# Fitting a nanobody to a DUF5348 domain

How does a binder hold a surface that mixes greasy side chains, exposed backbone and charges of both signs? Covering the hydrophobic parts pays, but polar groups stripped of water need new partners. That is the problem posed by this site on a DUF5348 domain-containing protein from Bacillota.

The target: MHHVHQLVYCPSSKRWHAYEGENYCCPILAGDVICIRVQDRYFPARVERDTRWYLLIGDDKFVLHPKQKYDTILLF

The starting nanobody: EVQLVESGGGLVQTGDSLRLSCAASGSGSIIDGWAWFRQAPGKQRELVARVTLRGGTNYADFAKVRFTISRDTAKQTVYLQMSSLRPEDTAVYYCAVDVQLRAYWGQGTQVTVSS

Predicted structure:
Amino acid sequence: MHHVHQLVYCPSSKRWHAYEGENYCCPILAGDVICIRVQDRYFPARVERDTRWYLLIGDDKFVLHPKQKYDTILLF
Amino acid sequence: EVQLVESGGGLVQTGDSLRLSCAASGSGSIIDGWAWFRQAPGKQRELVARVTLRGGTNYADFAKVRFTISRDTAKQTVYLQMSSLRPEDTAVYYCAVDVQLRAYWGQGTQVTVSS
């Protein structure tokens, strides 16, 4: 059984944090590989940061928007 | 196919230090992340520390001060430096690596801390 986490941007740390419900789990690190939910499916993605946080899904680059919340499954 | 070989565990006394090593072999791909987990008898396996290929680290609260994760990418090896060991650190310590969202696990190395 996989536990789905929600990624929420933390402005004070300038990092994405993973939550299970209201419970903080862990920070998301640059270089992390996660499964991100797009519509009804999960895709492997690498988390990266230069001036902004983004995901690499295959060859596509998707900027993470700080006001959005994202569903994910973490490997670690 | 990735194989992991852990070493460095053993029996030590409270206050001692230990350095665990975990060497990965057989990977044709870049290792995306390294982690150490531990499991004490009768408890669930828990994260100790992890590091990504970009060098970012994350530590469990019990480990933040006393333990340090590091890696040598040329040797495909991850280390866990444990200091000020306590009896509650007694556990089997497992190395894990992430290769393209596949987790590979070592067989574990026992760390026993006597009072």

All structures and outcomes here are computed, with binding judged from modelled interfaces rather than measured. Numbering runs sequentially along each chain, without an antibody scheme. Each candidate is built on and compared with the incumbent, the best design so far. Edits always name binder residues.

## L101F

Q: Leu101 in CDR3 rests on the target's Val33, Ile34 and Pro44. True or false: L101F weakens predicted binding.

A: False. Predicted binding strengthens, and the edit is kept. Phe101 gives up Pro44 but reaches the target's Cys35, Ile73, Leu74 and Leu75. The larger ring probably covers more hydrophobic surface.

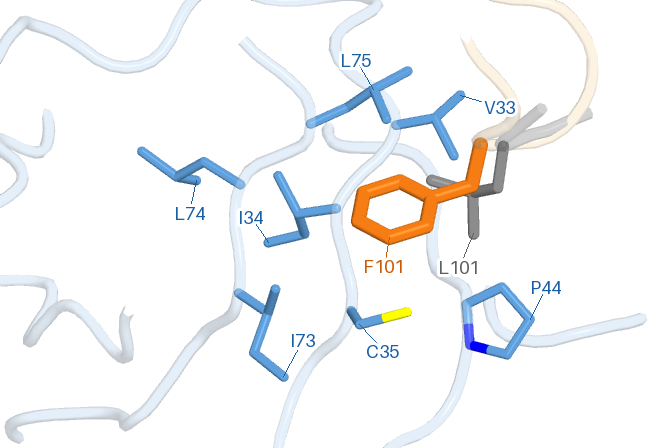
L101F, with the old side chain gray, the new one orange and target residues, including Val33 and Leu75, blue. The close-ups each come from a single predicted structure, whose polar contacts are dashed; the discussion ignores those that don't recur across predictions.

## L53T/G56H/A103T

Q: In CDR2, Leu53 grazes the target's Gly31 and Arg46, and Gly56 its Leu29. In CDR3, Ala103 meets the target's Leu75 and Phe76. Is L53T/G56H/A103T predicted to bind worse than the incumbent?

A: Yes, far worse. The model finds no reliable docking arrangement, and blame cannot be divided among the edits.

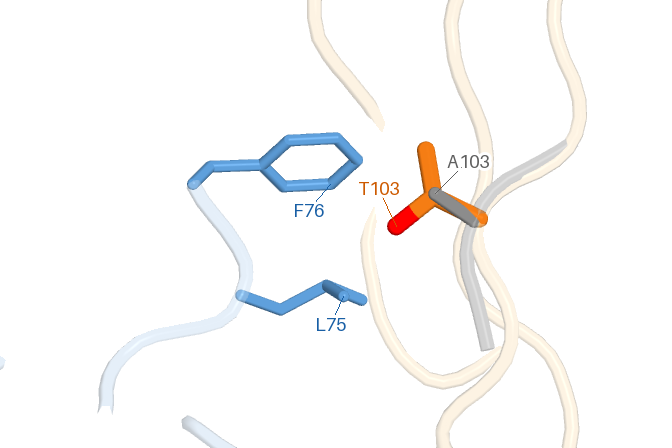
A103T laid onto the incumbent's pose, beside target Leu75 and Phe76.

## T52K

Q: Thr52 in CDR2 lies against the target's Leu29 and Gly31 and hydrogen-bonds to its Ala30 backbone. What happens with T52K?

A: Predicted binding gets much weaker, with no trustworthy pose. A long, charged lysine probably cannot fit where a short hydroxyl-bearing side chain meets the backbone.

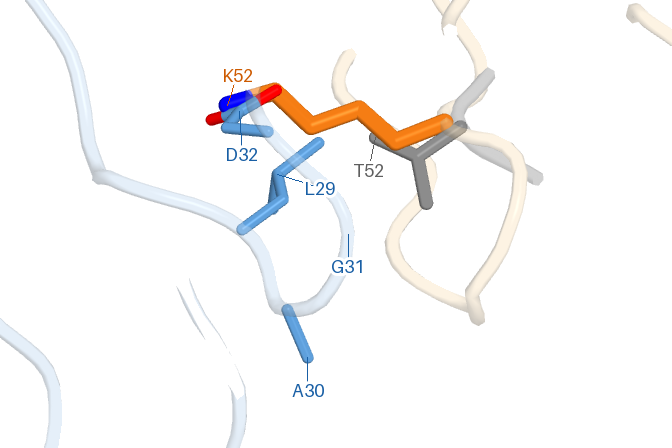
T52K laid onto the incumbent's pose, near target Leu29 through Asp32.

## R54Y/N58F/D98I

Q: Arg54 in CDR2 covers the target's Ala30 and Gly31 and pairs with its Glu48, but sits near its like-charged Arg46. Asn58, also in CDR2, touches target Pro27, and Asp98 in CDR3 touches target Leu75 and Phe76. What consequence does R54Y/N58F/D98I have?

A: Predicted binding becomes stronger, and all three edits carry forward. Tyr54 still covers Ala30 and Gly31 and hydrogen-bonds to Glu48, Phe58 adds target Cys26, and Ile98 keeps the aspartate's partners. Phe101 shifts from the target's Ile34, Cys35 and Ile73 back to Pro44. Less charge repulsion and better-matched hydrophobic surfaces may both help, but no edit is isolated.

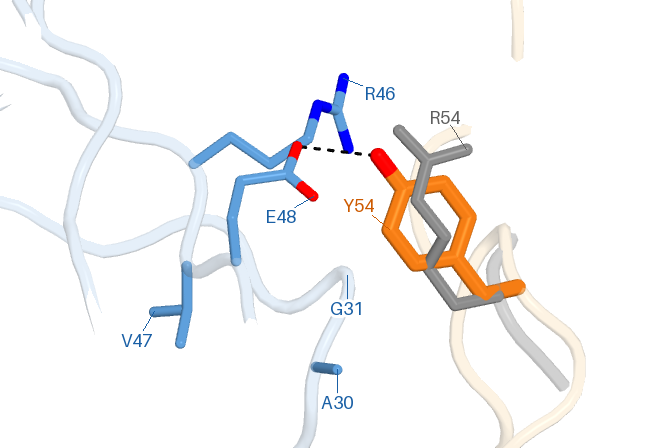
R54Y among target Ala30, Gly31, Arg46 and Glu48.

## T52I

Q: Thr52 still hydrogen-bonds to the target's Ala30 backbone, between Leu29 and Gly31. Should we expect T52I to leave binding intact, or change it?

A: Change it, for the worse, by prediction. Ile52 keeps the neighboring contacts and adds target Asp32, but has no hydroxyl. Extra packing apparently cannot repay the lost hydrogen bond.

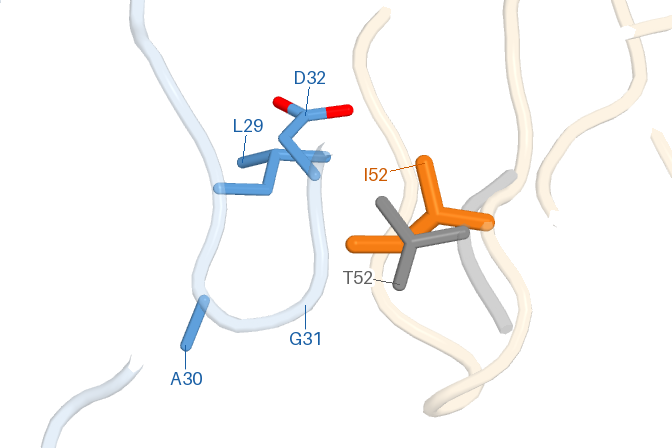
T52I beside target Leu29 through Asp32.

## A35H

Q: Ala35 in CDR1 sits against the target's Phe76. True or false: A35H makes a weaker predicted binder.

A: True, predicted binding weakens. His35 touches Phe76, and binder Arg50 now does too, but binder Ala96 and Ile98 lose it. The added bulk seems to push the target's ring out of its seat.

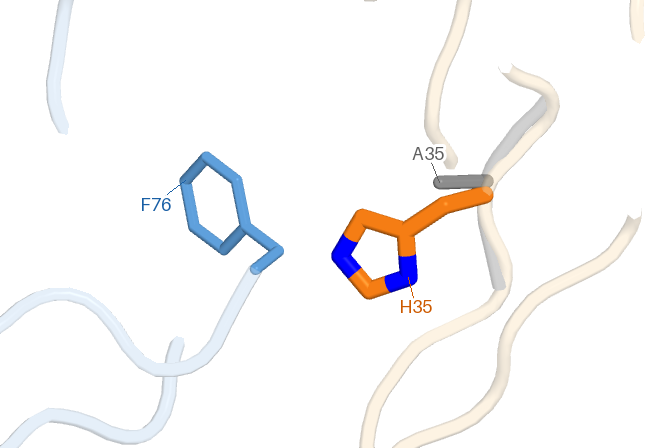
A35H next to target Phe76.

## A35F

Q: Take the same Ala35, against target Phe76, and offer a nonpolar ring. Is A35F predicted to bind worse than the incumbent?

A: Yes, it is worse. Phe35 meets Phe76, which again trades binder Ala96 and Ile98 for Arg50. The shared pattern suggests that size matters here more than polarity.

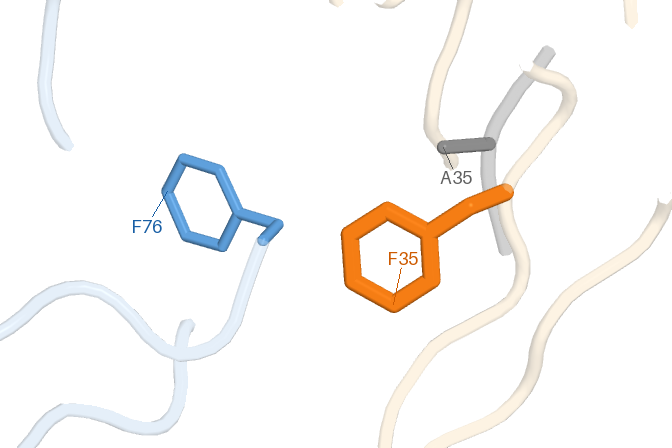
A35F next to target Phe76.

## W34F/T52V/A96I

Q: Trp34 in CDR1 skims target Phe76, Ala96 in CDR3 presses against it, and Thr52 holds the target's Ala30 backbone. What happens with W34F/T52V/A96I?

A: Predicted binding gets much weaker. Val52 retains only target Leu29, neither Phe34 nor Ile96 makes a lasting contact, and binder Ala35 and Ile98 lose Phe76. The missing hydroxyl and crowding at position 96 are plausible causes, though neither is separated out.

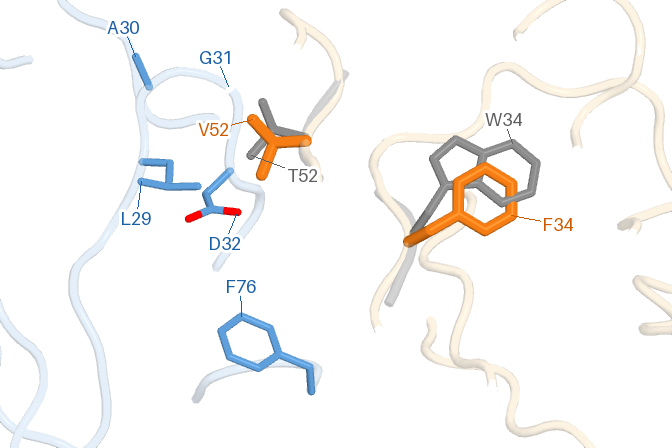
T52V and W34F, with target Leu29 through Asp32 and Phe76.

## W34Y

Q: Trp34 makes only glancing contact with target Phe76. What consequence does W34Y have?

A: Predicted binding becomes stronger, so this is the new incumbent. Tyr34 also just brushes Phe76, so its own contacts do not explain the gain. The interface may settle differently: binder Arg50 reaches Phe76, Thr52 reaches target Asp32, and Phe101 reaches target Arg46, while the binder's own Asp32 leaves target Val33.

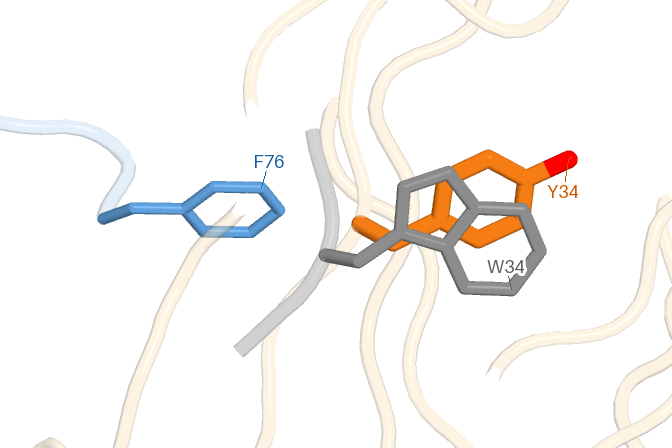
W34Y near target Phe76.

## A103R

Q: Ala103 in CDR3 by now has no persistent contact with the target. Should we expect A103R to leave binding intact, or change it?

A: Change it, for the better, in the model, and the edit stays. Arg103 hydrogen-bonds to the target's Leu75 backbone and lies against Phe76. Its length probably bridges a gap that alanine cannot.

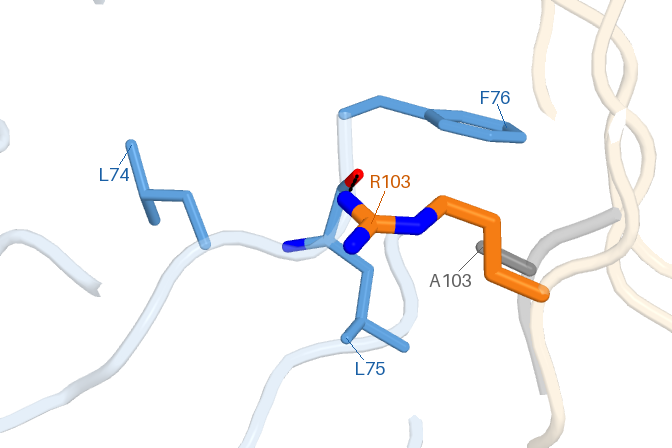
A103R beside target Leu74, Leu75 and Phe76.

## T52S

Q: Thr52 now touches the target's Leu29, Gly31 and Asp32 while bonding to its Ala30 backbone. True or false: T52S weakens predicted binding.

A: True, the prediction is weaker. Ser52 preserves the hydrogen bond and the Leu29 contact but loses Gly31 and Asp32, and new contacts elsewhere do not compensate. Together with isoleucine, this suggests that the position needs both threonine's hydroxyl and its methyl.

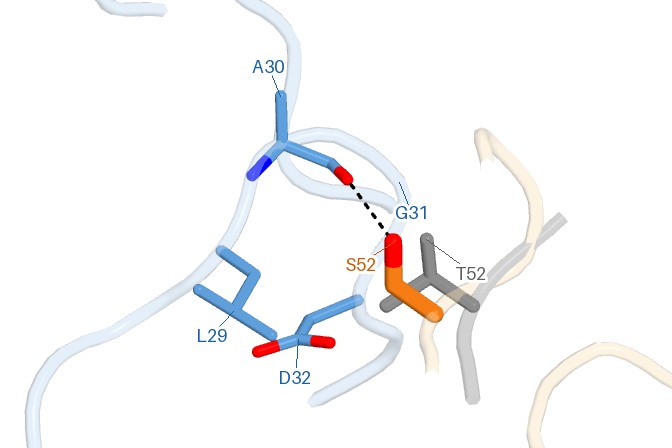
T52S beside target Leu29 through Asp32.

## L53I

Q: Leu53 in CDR2 now leans on target Arg46. Is L53I predicted to bind worse than the incumbent?

A: No, it is about equivalent, and the incumbent stands. Ile53 leaves Arg46 and merely grazes target Gly31, so the leucine's contact seems to contribute little.

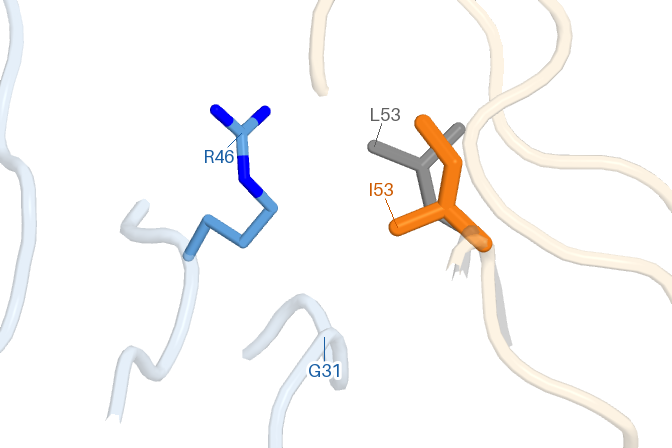
L53I with target Gly31 and Arg46.

## G56K

Q: Gly56 in CDR2 hardly reaches target Leu29. What happens with G56K?

A: Predicted binding is roughly unchanged, and the edit is not kept. Lys56 settles against Leu29 and Thr52 packs more against target Ala30, while Leu53 loses target Arg46. These changes may cancel out.

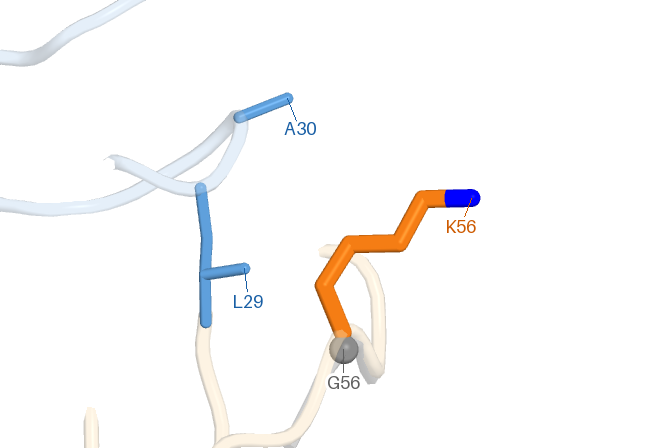
G56K near target Leu29 and Ala30.

## Y34M/L53I/G55D

Q: Tyr34 brushes target Phe76, Leu53 meets target Arg46, and Gly55 in CDR2 has no regular partner. What consequence does Y34M/L53I/G55D have?

A: Essentially none for predicted binding, so the incumbent remains. Met34 brushes Phe76, Ile53 keeps Arg46 this time, and Asp55 stays clear of the target. These positions look tolerant, although opposing effects could be hidden.

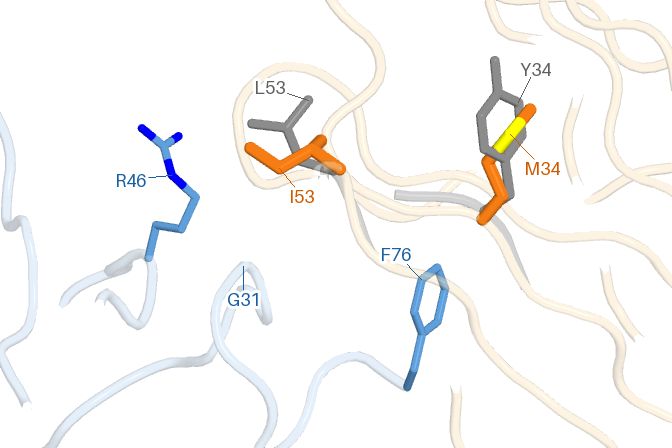
L53I and Y34M, with target Gly31, Arg46 and Phe76.

## R50G

Q: Arg50 in CDR2 hydrogen-bonds to the target's Pro27 backbone, forms a salt bridge with its Asp32 and touches its Phe76. Should we expect R50G to leave binding intact, or change it?

A: Change it, much for the worse: the prediction yields no dependable pose. Removing the side chain probably takes away a central anchor.

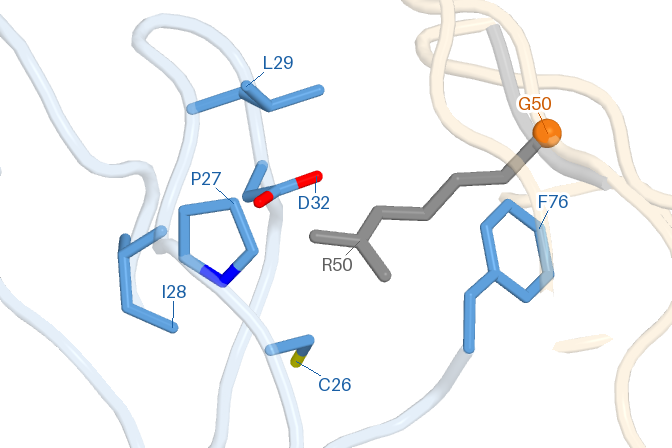
R50G laid onto the incumbent's pose, near target Pro27, Asp32 and Phe76.

## R50L

Q: Now let a hydrophobic side chain face Arg50's target partners, Pro27, Asp32 and Phe76. True or false: R50L weakens predicted binding.

A: True, and greatly. Again the model cannot place the binder with confidence. Leucine offers neither charge nor a hydrogen-bond donor, so bulk alone appears insufficient.

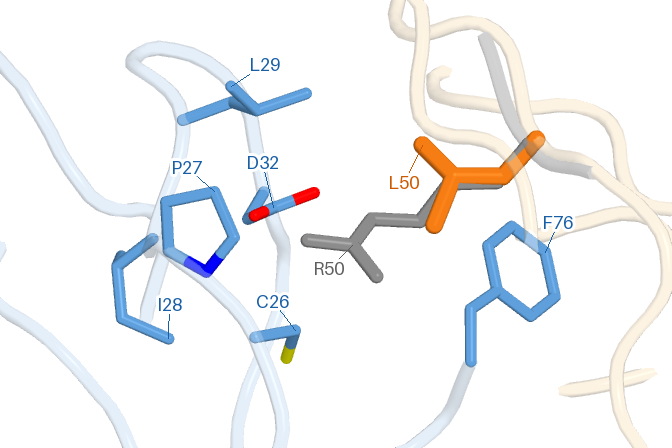
R50L laid onto the incumbent's pose, near target Pro27, Asp32 and Phe76.

## Y34E/I98L/R103Y

Q: Tyr34 skims target Phe76, Ile98 covers target Val33, Leu75 and Phe76, and Arg103 bonds to the Leu75 backbone. Is Y34E/I98L/R103Y predicted to bind worse than the incumbent?

A: Yes, far worse. Glu34 and Leu98 keep their predecessors' contacts, while Tyr103 touches Leu75 and Phe76 without the hydrogen bond. Leu53 also loses target Arg46. The lost bond and a negative charge near Phe76 may both hurt, but the contacts do not clearly explain so large a drop.

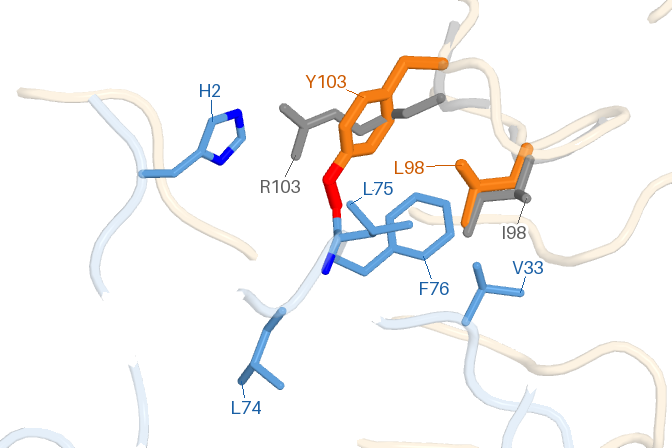
I98L and R103Y, with target Val33, Leu75 and Phe76.

## R50H

Q: Arg50 links the target's Pro27 backbone, Asp32 and Phe76. What happens with R50H?

A: Predicted binding gets weaker, though less severely than with glycine or leucine. His50 keeps only Phe76, which binder Ala96 loses. Shorter and mostly neutral, histidine apparently cannot replace arginine's polar interactions.

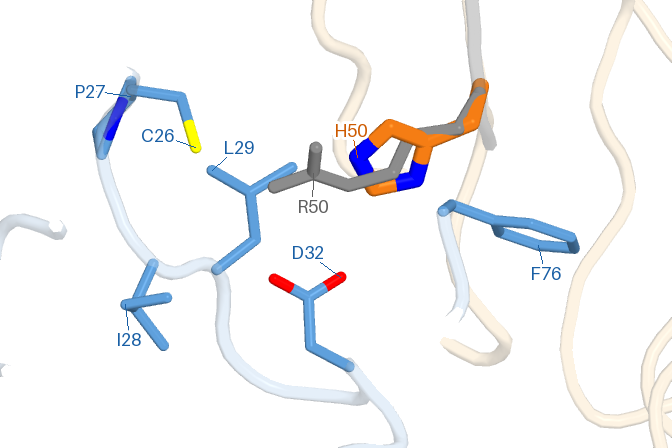
R50H near target Pro27, Asp32 and Phe76.

## The design and its lessons

The best design combines W34Y, R54Y, N58F, D98I, L101F and A103R. It is predicted to bind far better than the start, through a confidently modelled interface.

Its sequence: EVQLVESGGGLVQTGDSLRLSCAASGSGSIIDGYAWFRQAPGKQRELVARVTLYGGTFYADFAKVRFTISRDTAKQTVYLQMSSLRPEDTAVYYCAVIVQFRRYWGQGTQVTVSS

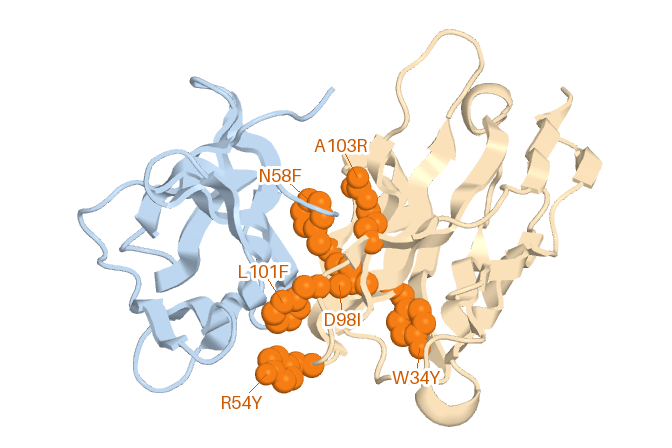
The whole final complex, target pale blue and binder pale orange, with side chains that differ from the start as orange spheres.

What does this target want? The predictions favor precise polar anchors: binder Arg50 for the target's Pro27 backbone and Asp32, Thr52 for its Ala30 backbone, and Arg103 for its Leu75 backbone. The binder's Asp32 also pairs with target Arg46, though it is never varied.

They favor a hydrophobic seat for target Phe76, formed by binder Ala35, framework Phe37, Ala96 and Ile98, with aromatic Phe101 over target Val33 and Pro44. Tyr54, Phe58 and Ile98 are supported only as a group. Tyrosine is preferred to tryptophan at binder position 34, while positions 53, 55 and 56 show some latitude.

The predictions argue against replacing Arg50 or Thr52, and against bulk at position 35 and possibly 96, where small side chains seem to leave room for the target's ring.